Client: How can a nanobody grip a helical surface where exposed leucines and aromatic rings lie among so many charged side chains? The site belongs to a HEAT repeat domain-containing protein from Paenibacillus.

Target: MNIMRLEEVIESGDLKVAIRIIEDVGEKLDHTFTPILLSYLATTDSALLRNVIAITLADLGDSEAVLPLIDLLRSPKTKGNRGTLLYALEFFDVSTHVVVLVDLLDDTFEASRQSYQLISTVQDKISEAQKELCRQMIRRKLGDHKNKYKRDFLLESLELFT

Starting nanobody: QVQLVESGGGLVQAGGSLRLSCAASGYLSRFRPMGWFRQAPGKEREGVAAMYSASTYTLYADSVKGRFTISRDKGKNTVYLQMDSLKPEDTATYYCAASPVGFDDGDAYHWGQGTQVTVSS

Folding the sequences together gives this model.
């Protein structure tokens, strides 16, 4: 498989063939695909294609994937489908992006739990100043929610920063 | 290329137990997310349980929490769902999924054919 073939298949809308190629890239650890995968990660409107790309970028392990994945977590177009993006980020060092992850603690059920898990993997790498900022963010979110389940989870999440 | 094969479904009385298994073949490098979904007649497919990442982080639907346990064989691409204290409301076709788009999304790239679980009163 080559880069031009993947591009042709995505542009023609044949997502089944595109996904097969992308999974083969991950199996073979073919880093030459990282630039085209990052490009389609950012631009695709297909949550399925986006998530398969994210998993493959995690298999490849190139640190260039971190900022694009973090940027997608901020994008409204990924709301409701962020769990796999957060899962892919577990394969990278995200200790400098903890604020973005804390902001997701009151998102959907899956995204909030995946974000909690991801923060827990880097707890020991964040400064006391950042911990205090994160605690303040959680307390502000508590003021925004009356739903008992969201409030209980936010209270539990303060434990990440003790 | 990924194929998922479920087994372990059947008929069981309320209060009983079943253990579902799902064997994956093909490429599944690293600890890719795997999970179980179910669909009862006339209802939308819903997430039941999922395992995310090598850290063995797990999610459960509220309706099954404390009764069902998802687990994975070390060194194999096999995931299990231990279902205890079964209720008639658990009657559904249970699907294994790999590389899910997300638990909330109810979608995945790879699906098994499903196995029927019927819980009689």
């Amino acid at each position: 498989m080559n880069i031009m073939r993947l591009e042709e298949v995505i542009e023609s809308g044949d997502l089944k063939v595109a996904i097969r190629i992308i999974e083969d890239v991950g199996e073979k650890l073919d880093h030459t695909f990282t630039p085209i995968l990052l490009s389609y990660l950012a631009t695709t409107d297909s949550a399925l294609l986006r998530n398969v790309i994210a998993i493959t970028l995690a298999d490849l392990g190139d640190s260039e994937a971190v900022l694009p994945l973090i940027d997608l977590l901020r994008s409204p177009k990924t709301k409701g489908n962020r769990g796999t993006l957060l899962y892919a980020l577990e394969f990278f060092d995200v200790s400098t992006h903890v604020v973005v992850l804390v902001d997701l603690l009151d998102d959907t059920f899956e995204a909030s739990r995946q974000s909690y898990q991801l923060i827990s993997t880097v707890q020991d790498k964040i400064s006391e100043a950042q911990k205090e900022l994160c605690r303040q963010m959680i307390r502000r979110k508590l003021g925004d929610h009356k739903n008992k389940y969201k409030r209980d989870f936010l209270l539990e999440s303060l434990e990440l920063f003790t | 290329q990924v194929q998922l094969v479920e087994s372990g479904g059947g008929l069981v009385q309320a209060g009983g137990s079943l253990r579902l298994s799902c064997a994956a073949s093909g490429y599944l490098s690293r600890f890719r997310p795997m999970g179980w979904f179910r669909q009862a007649p006339g209802k939308e497919r819903e997430g039941v349980a999922a395992m995310y990442s090598a850290s063995t982080y797990t999610l459960y639907a509220d309706s099954v929490k404390g009764r069902f346990t998802i687990s994975r064989d070390k060194g194999k691409n096999t995931v299990y769902l231990q279902m205890d204290s079964l209720k008639p409301e658990d009657t559904a076709t249970y699907y294994c999924a790999a590389s899910p788009v997300g638990f909330d999304d109810g979608d995945a790239y790879h699906w098994g054919q499903g196995t029927q679980v019927t819980v009689s009163s």

Consultant: It must cover the greasy patches while leaving nearby polar groups either water or a partner. Every structure and binding outcome here is a model's prediction, with no assay behind it. Numbering is sequential along each chain, without an antibody scheme.

Client: What does Y52P+D104R do to the nanobody?

Consultant: It is predicted to bind far worse. Originally, Y52 in CDR2 lies against target Y87 and Q114, while D104 in CDR3 hydrogen-bonds to target T108 and E110. Arginine might seem to suit that glutamate, but the variant has no reliable placement, so the cause is unclear.

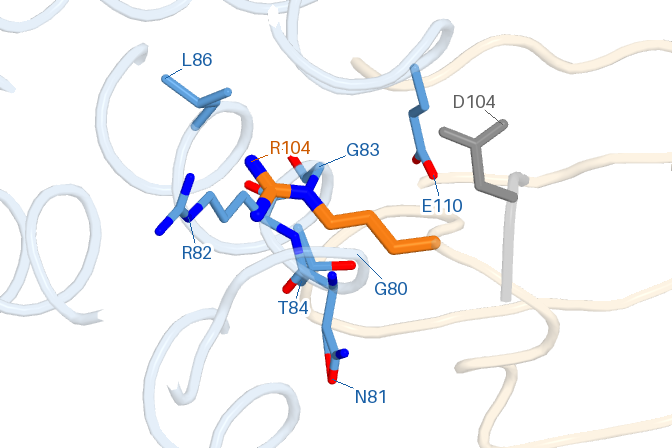
D104R overlaid on the earlier pose near target N81, T84 and E110, with the old side chain gray, the new orange and the target blue. In every panel, a dashed line is a polar contact in that particular model; the description keeps to bonds found in a majority of the models.

Client: And Y52Q+L59V?

Consultant: Expect reduced affinity. Glutamine removes the ring, and valine shortens a CDR2 leucine that touches target R113. Either could loosen the packing, though the pose is uncertain.

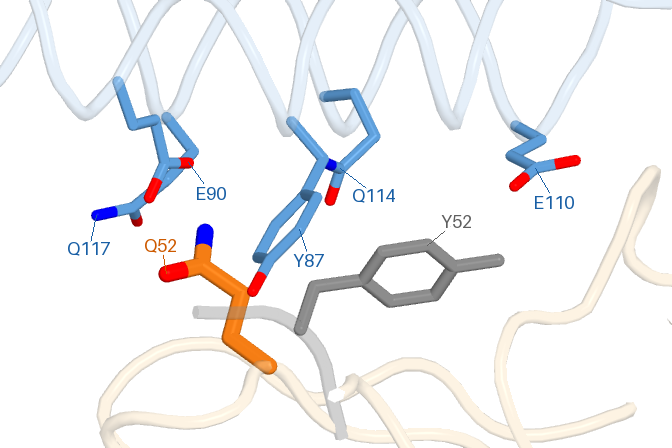
Y52Q overlaid on the earlier pose, near target Y87, E110 and Q114.

Client: What about Y57F+Y109G?

Consultant: This design is predicted to bind far better and becomes the current lead. In CDR2, F57 keeps tyrosine's contacts with target R113 and Q117 and adds Q114. In CDR3, glycine gives up packing against target I19 and E23, only grazing L48. The binder's Y52 switches its hydrogen bond from target E110 to Q114, and its A54 meets target F91. Shedding bulk may let the loops settle, but neither mutation can be credited alone.

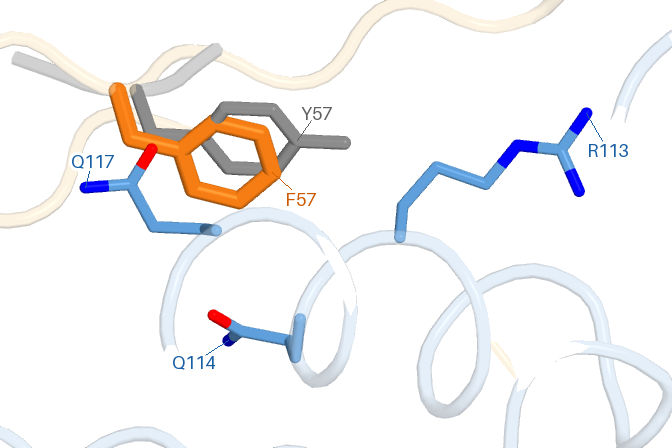
Y57F beside target R113, Q114 and Q117.

Client: Suppose we add P33A+D105V to that.

Consultant: Predicted affinity falls sharply, and the pose shifts. In CDR1, alanine loses proline's packing on target Y87. In CDR3, valine touches target A47 but cannot make aspartate's hydrogen bond to target N81.

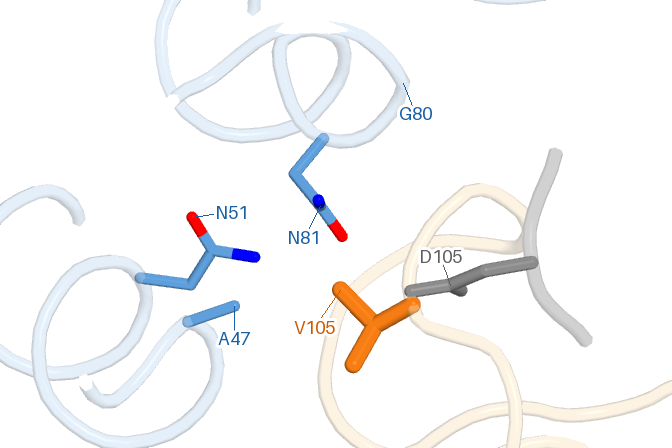
D105V near target A47, N51 and N81.

Client: How does P100G+F103R fare in CDR3?

Consultant: Much worse, by prediction. P100 nestles against target L48, N51, V52 and T84, contacts that glycine largely abandons. R103 still touches target F109 but loses phenylalanine's packing and backbone hydrogen bond with target E110. Nonpolar rings probably suit both spots.

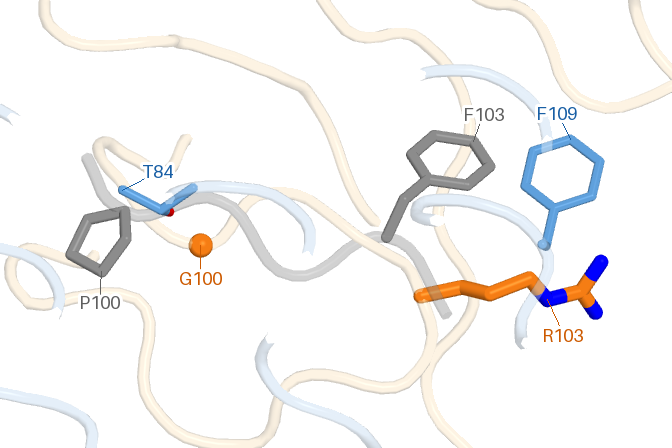
P100G+F103R near target T84 and F109, with the old binder overlaid on the new pose.

Client: Y27H+D105N?

Consultant: These are expected to reduce affinity greatly. Y27 in CDR1 rests on target E27, and D105 bonds to target N81. Neither replacement holds a steady contact, although asparagine is close to aspartate in shape.

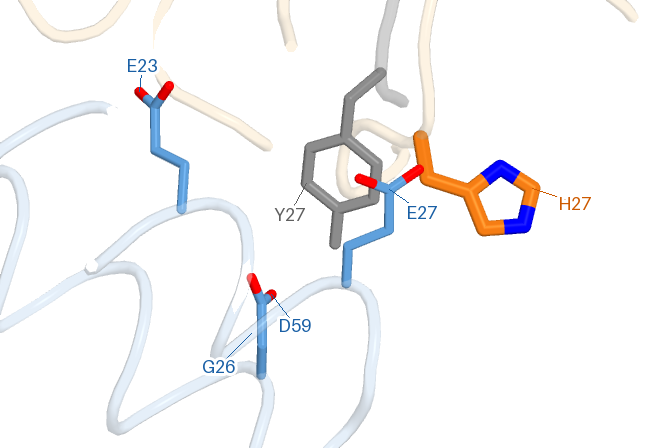
Y27H near target G26, E27 and D59.

Client: What happens with L59D+G109A?

Consultant: Predicted binding is far weaker, with no dependable pose. The current lead's L59 lies against target F109, E110 and R113. Aspartate could pair with the arginine, but it offers less nonpolar surface and may repel the glutamate. The effect of the added methyl at 109 can't be separated out.

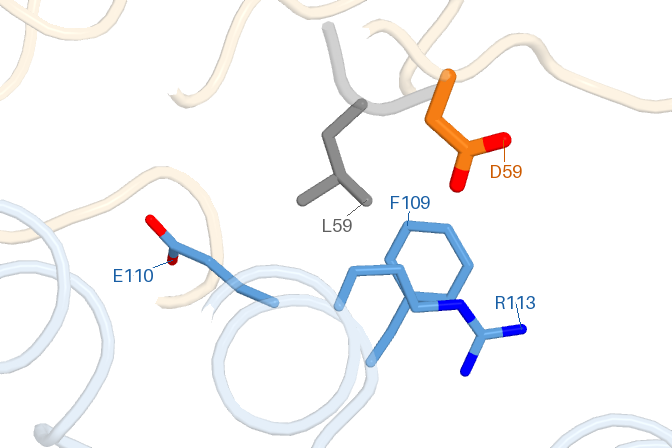
L59D near target F109, E110 and R113.

Client: And R32K+L59V?

Consultant: Though conservative, the pair is expected to reduce affinity steeply, and its placement is uncertain. R32 in CDR1 packs against target I55. Lysine keeps the charge without the flat guanidinium, and valine has less reach than leucine, so shape may matter at either position.

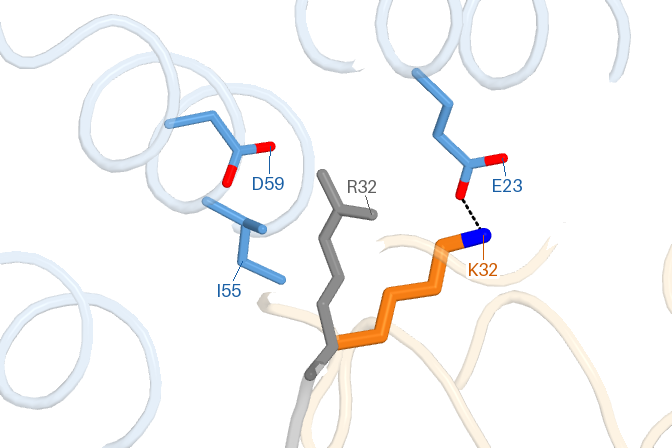
R32K near target E23, I55 and D59.

Client: What of Y27K+R30Y, both in CDR1?

Consultant: The design is predicted to bind much worse, in a different pose. Lysine loses tyrosine's contact with target E27 despite their opposite charges. Position 30 has no stable partner before or after.

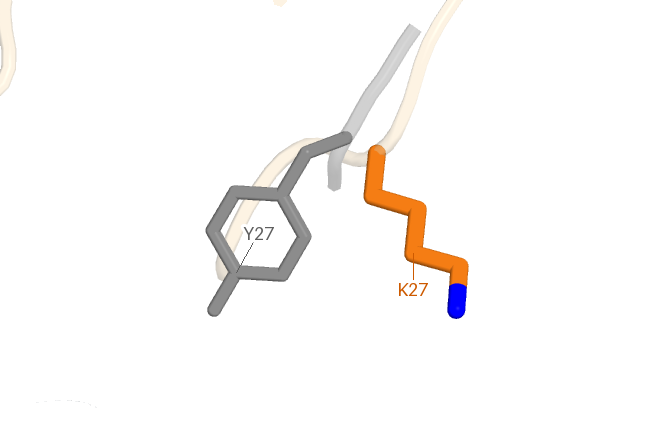
Y27K, with the old binder overlaid on the new pose and no target residue close enough to draw.

Client: And R30Y+A54H?

Consultant: A large loss of affinity is expected. Y30 reaches target I19, while H54 in CDR2 meets target I55 in place of alanine's partner, F91. These contacts belong to a different pose, so they don't simply add to the old interface.

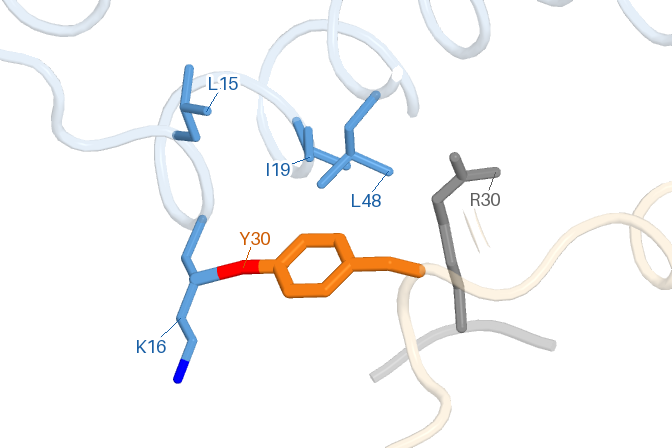
R30Y near target K16, I19 and L48, with the old binder overlaid on the new pose.

Client: How about S99R+F103K in CDR3?

Consultant: It is predicted to bind far worse and finds no convincing pose. S99 only brushes target E23 and I55, where arginine may be too large. Lysine removes the ring that lies against target F109 and E110, and nearby acids evidently don't guarantee a benefit from positive charge.

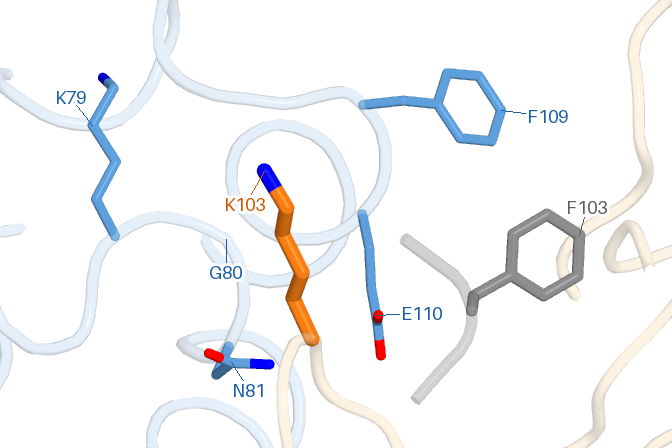
F103K overlaid on the earlier pose, near target N81, F109 and E110.

Client: A54E+G109L?

Consultant: Expected affinity drops. Leucine gains packing on target L48 and V52, but glutamate loses alanine's contact with target F91. An acid may be unwelcome near that ring and the neighboring target E90.

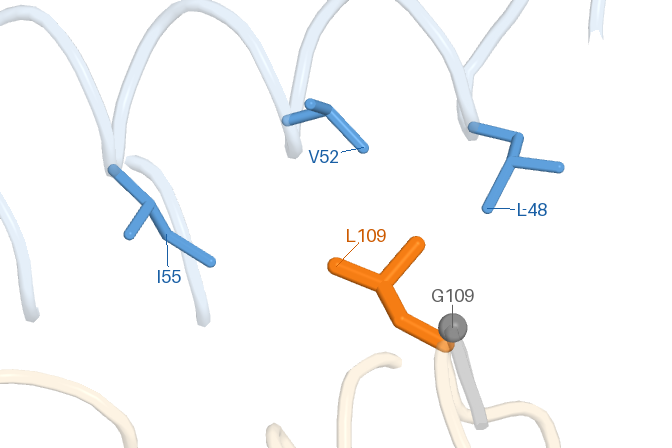
G109L beside target L48, V52 and I55.

Client: What comes of F57T+L59V in CDR2?

Consultant: Much weaker predicted binding, without a trustworthy pose. Together, F57 and L59 cover target F109, E110, R113, Q114 and Q117. Short, branched replacements probably cannot span that stretch.

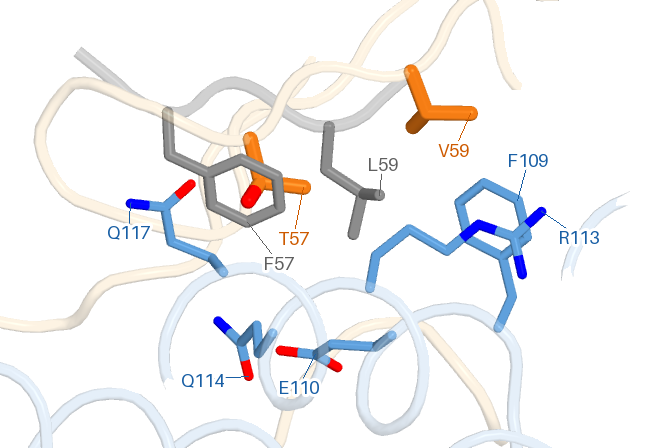
F57T+L59V near target F109, R113 and Q117.

Client: And S29H+A108K?

Consultant: The pair is expected to reduce affinity substantially. In CDR1, histidine hydrogen-bonds to target E23 and touches I55, where serine had no lasting contact. In CDR3, lysine loses alanine's light touch on target L48. The pose shifts and P33 leaves target Y87, so the gains may come at the expense of established packing.

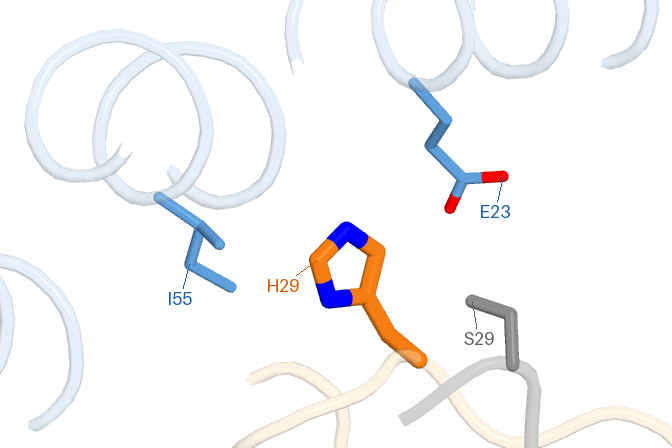
S29H near target E23 and I55, with the old binder overlaid on the new pose.

Client: Y27W+A54G?

Consultant: This one is predicted to bind far worse. Tryptophan enlarges the ring beside target E27, and glycine removes the methyl touching target F91. The pose is too doubtful to show which matters.

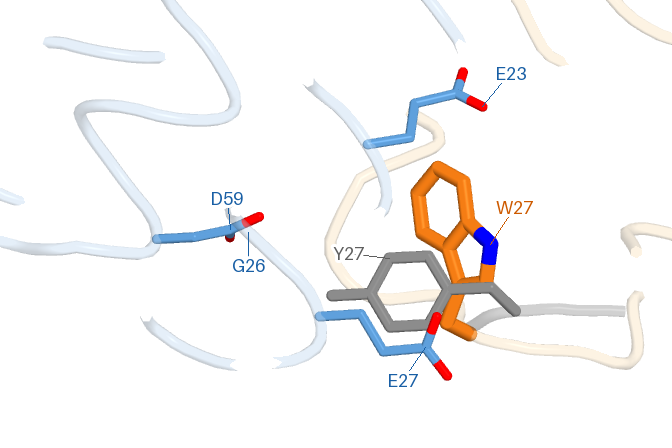
Y27W near target G26, E27 and D59.

Client: What about R30S+Y52P?

Consultant: It is expected to enhance affinity and takes over as the current lead. Position 30 still lacks a steady contact. P52 gives up tyrosine's packing on target Y87 but stays against target Q114, now hydrogen-bonding through its backbone. The binder's S53 and the backbone of A54 gain hydrogen bonds to target E90, so proline may be shaping CDR2 favorably. Y52P also appeared in a poorer design with D104R, which suggests that its context matters.

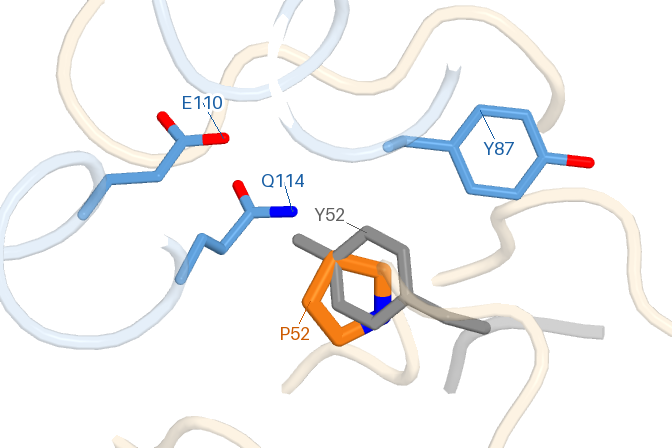
Y52P near target Y87, E110 and Q114.

Client: And P33L+D104S on top of that?

Consultant: Predicted affinity drops steeply, and no clear pose emerges. Leucine replaces the compact ring against target Y87. Serine removes a like charge near target E110, but may not sustain aspartate's hydrogen bonds to target T108 and the E110 backbone.

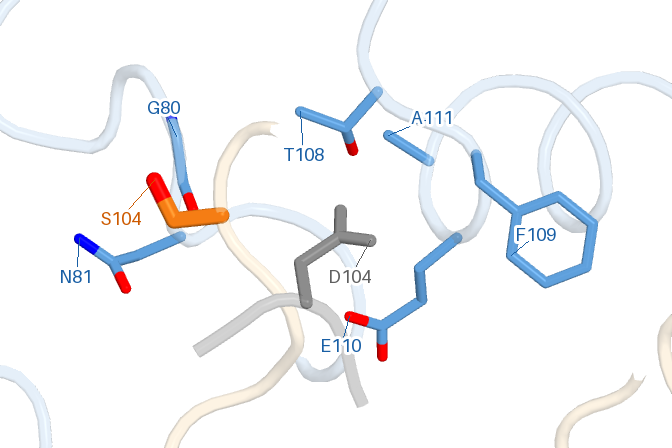
D104S near target T108, F109 and E110.

Client: F31V+G102N?

Consultant: It is predicted to bind worse. In CDR1, V31 makes a backbone hydrogen bond to target Y87, which phenylalanine only skims. In CDR3, asparagine adds faint contacts with target G80 and N81 to glycine's with E110. These contacts don't explain the decline.

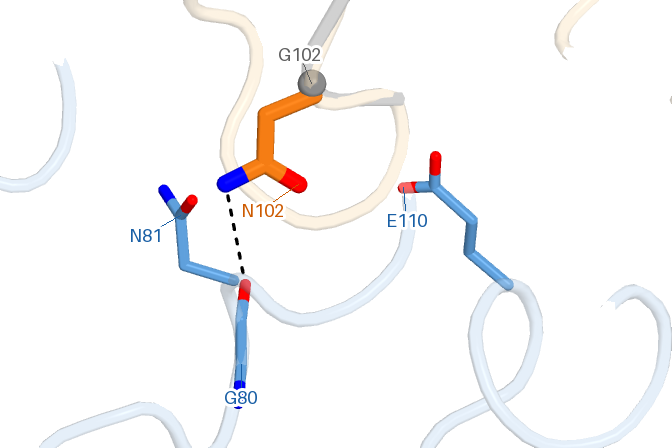
G102N near target G80, N81 and E110.

Client: Which design comes out best overall?

Consultant: The one carrying R30S+Y52P+Y57F+Y109G, which is predicted to bind far better than the start, with a confidently modelled interface.

Final nanobody: QVQLVESGGGLVQAGGSLRLSCAASGYLSSFRPMGWFRQAPGKEREGVAAMPSASTFTLYADSVKGRFTISRDKGKNTVYLQMDSLKPEDTATYYCAASPVGFDDGDAGHWGQGTQVTVSS

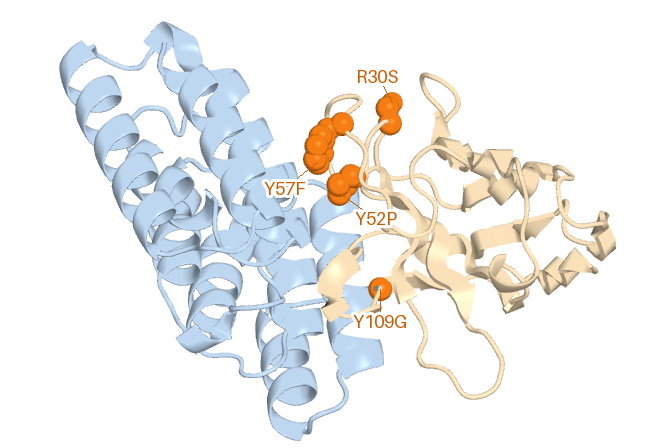
The final complex, with the target pale blue, the binder pale orange and the side chains changed from the start as orange spheres.

Client: So what does this target want from a binder?

Consultant: The predictions favor nonpolar cover: P33 on target Y87, P100 against target L48, V52 and I55, and F57, L59 and F103 along the target's F109 to Q117 stretch. They favor a compact CDR2, with P52 at target Q114, a small A54 at target F91, and S53 and S55 hydrogen-bonding to target E90 and Q117. Polar support comes from R32's salt bridge to target D59, H110's hydrogen bond to target E23, and D104's bonds to target T108 and E110, despite the like charge.

They favor keeping Y27, D105 and G109, and disfavor shortening F57 or L59, enlarging A54, or putting positive charges at 103 and 104 to chase target E110. Because the mutations all come in pairs, each single-position preference remains an inference.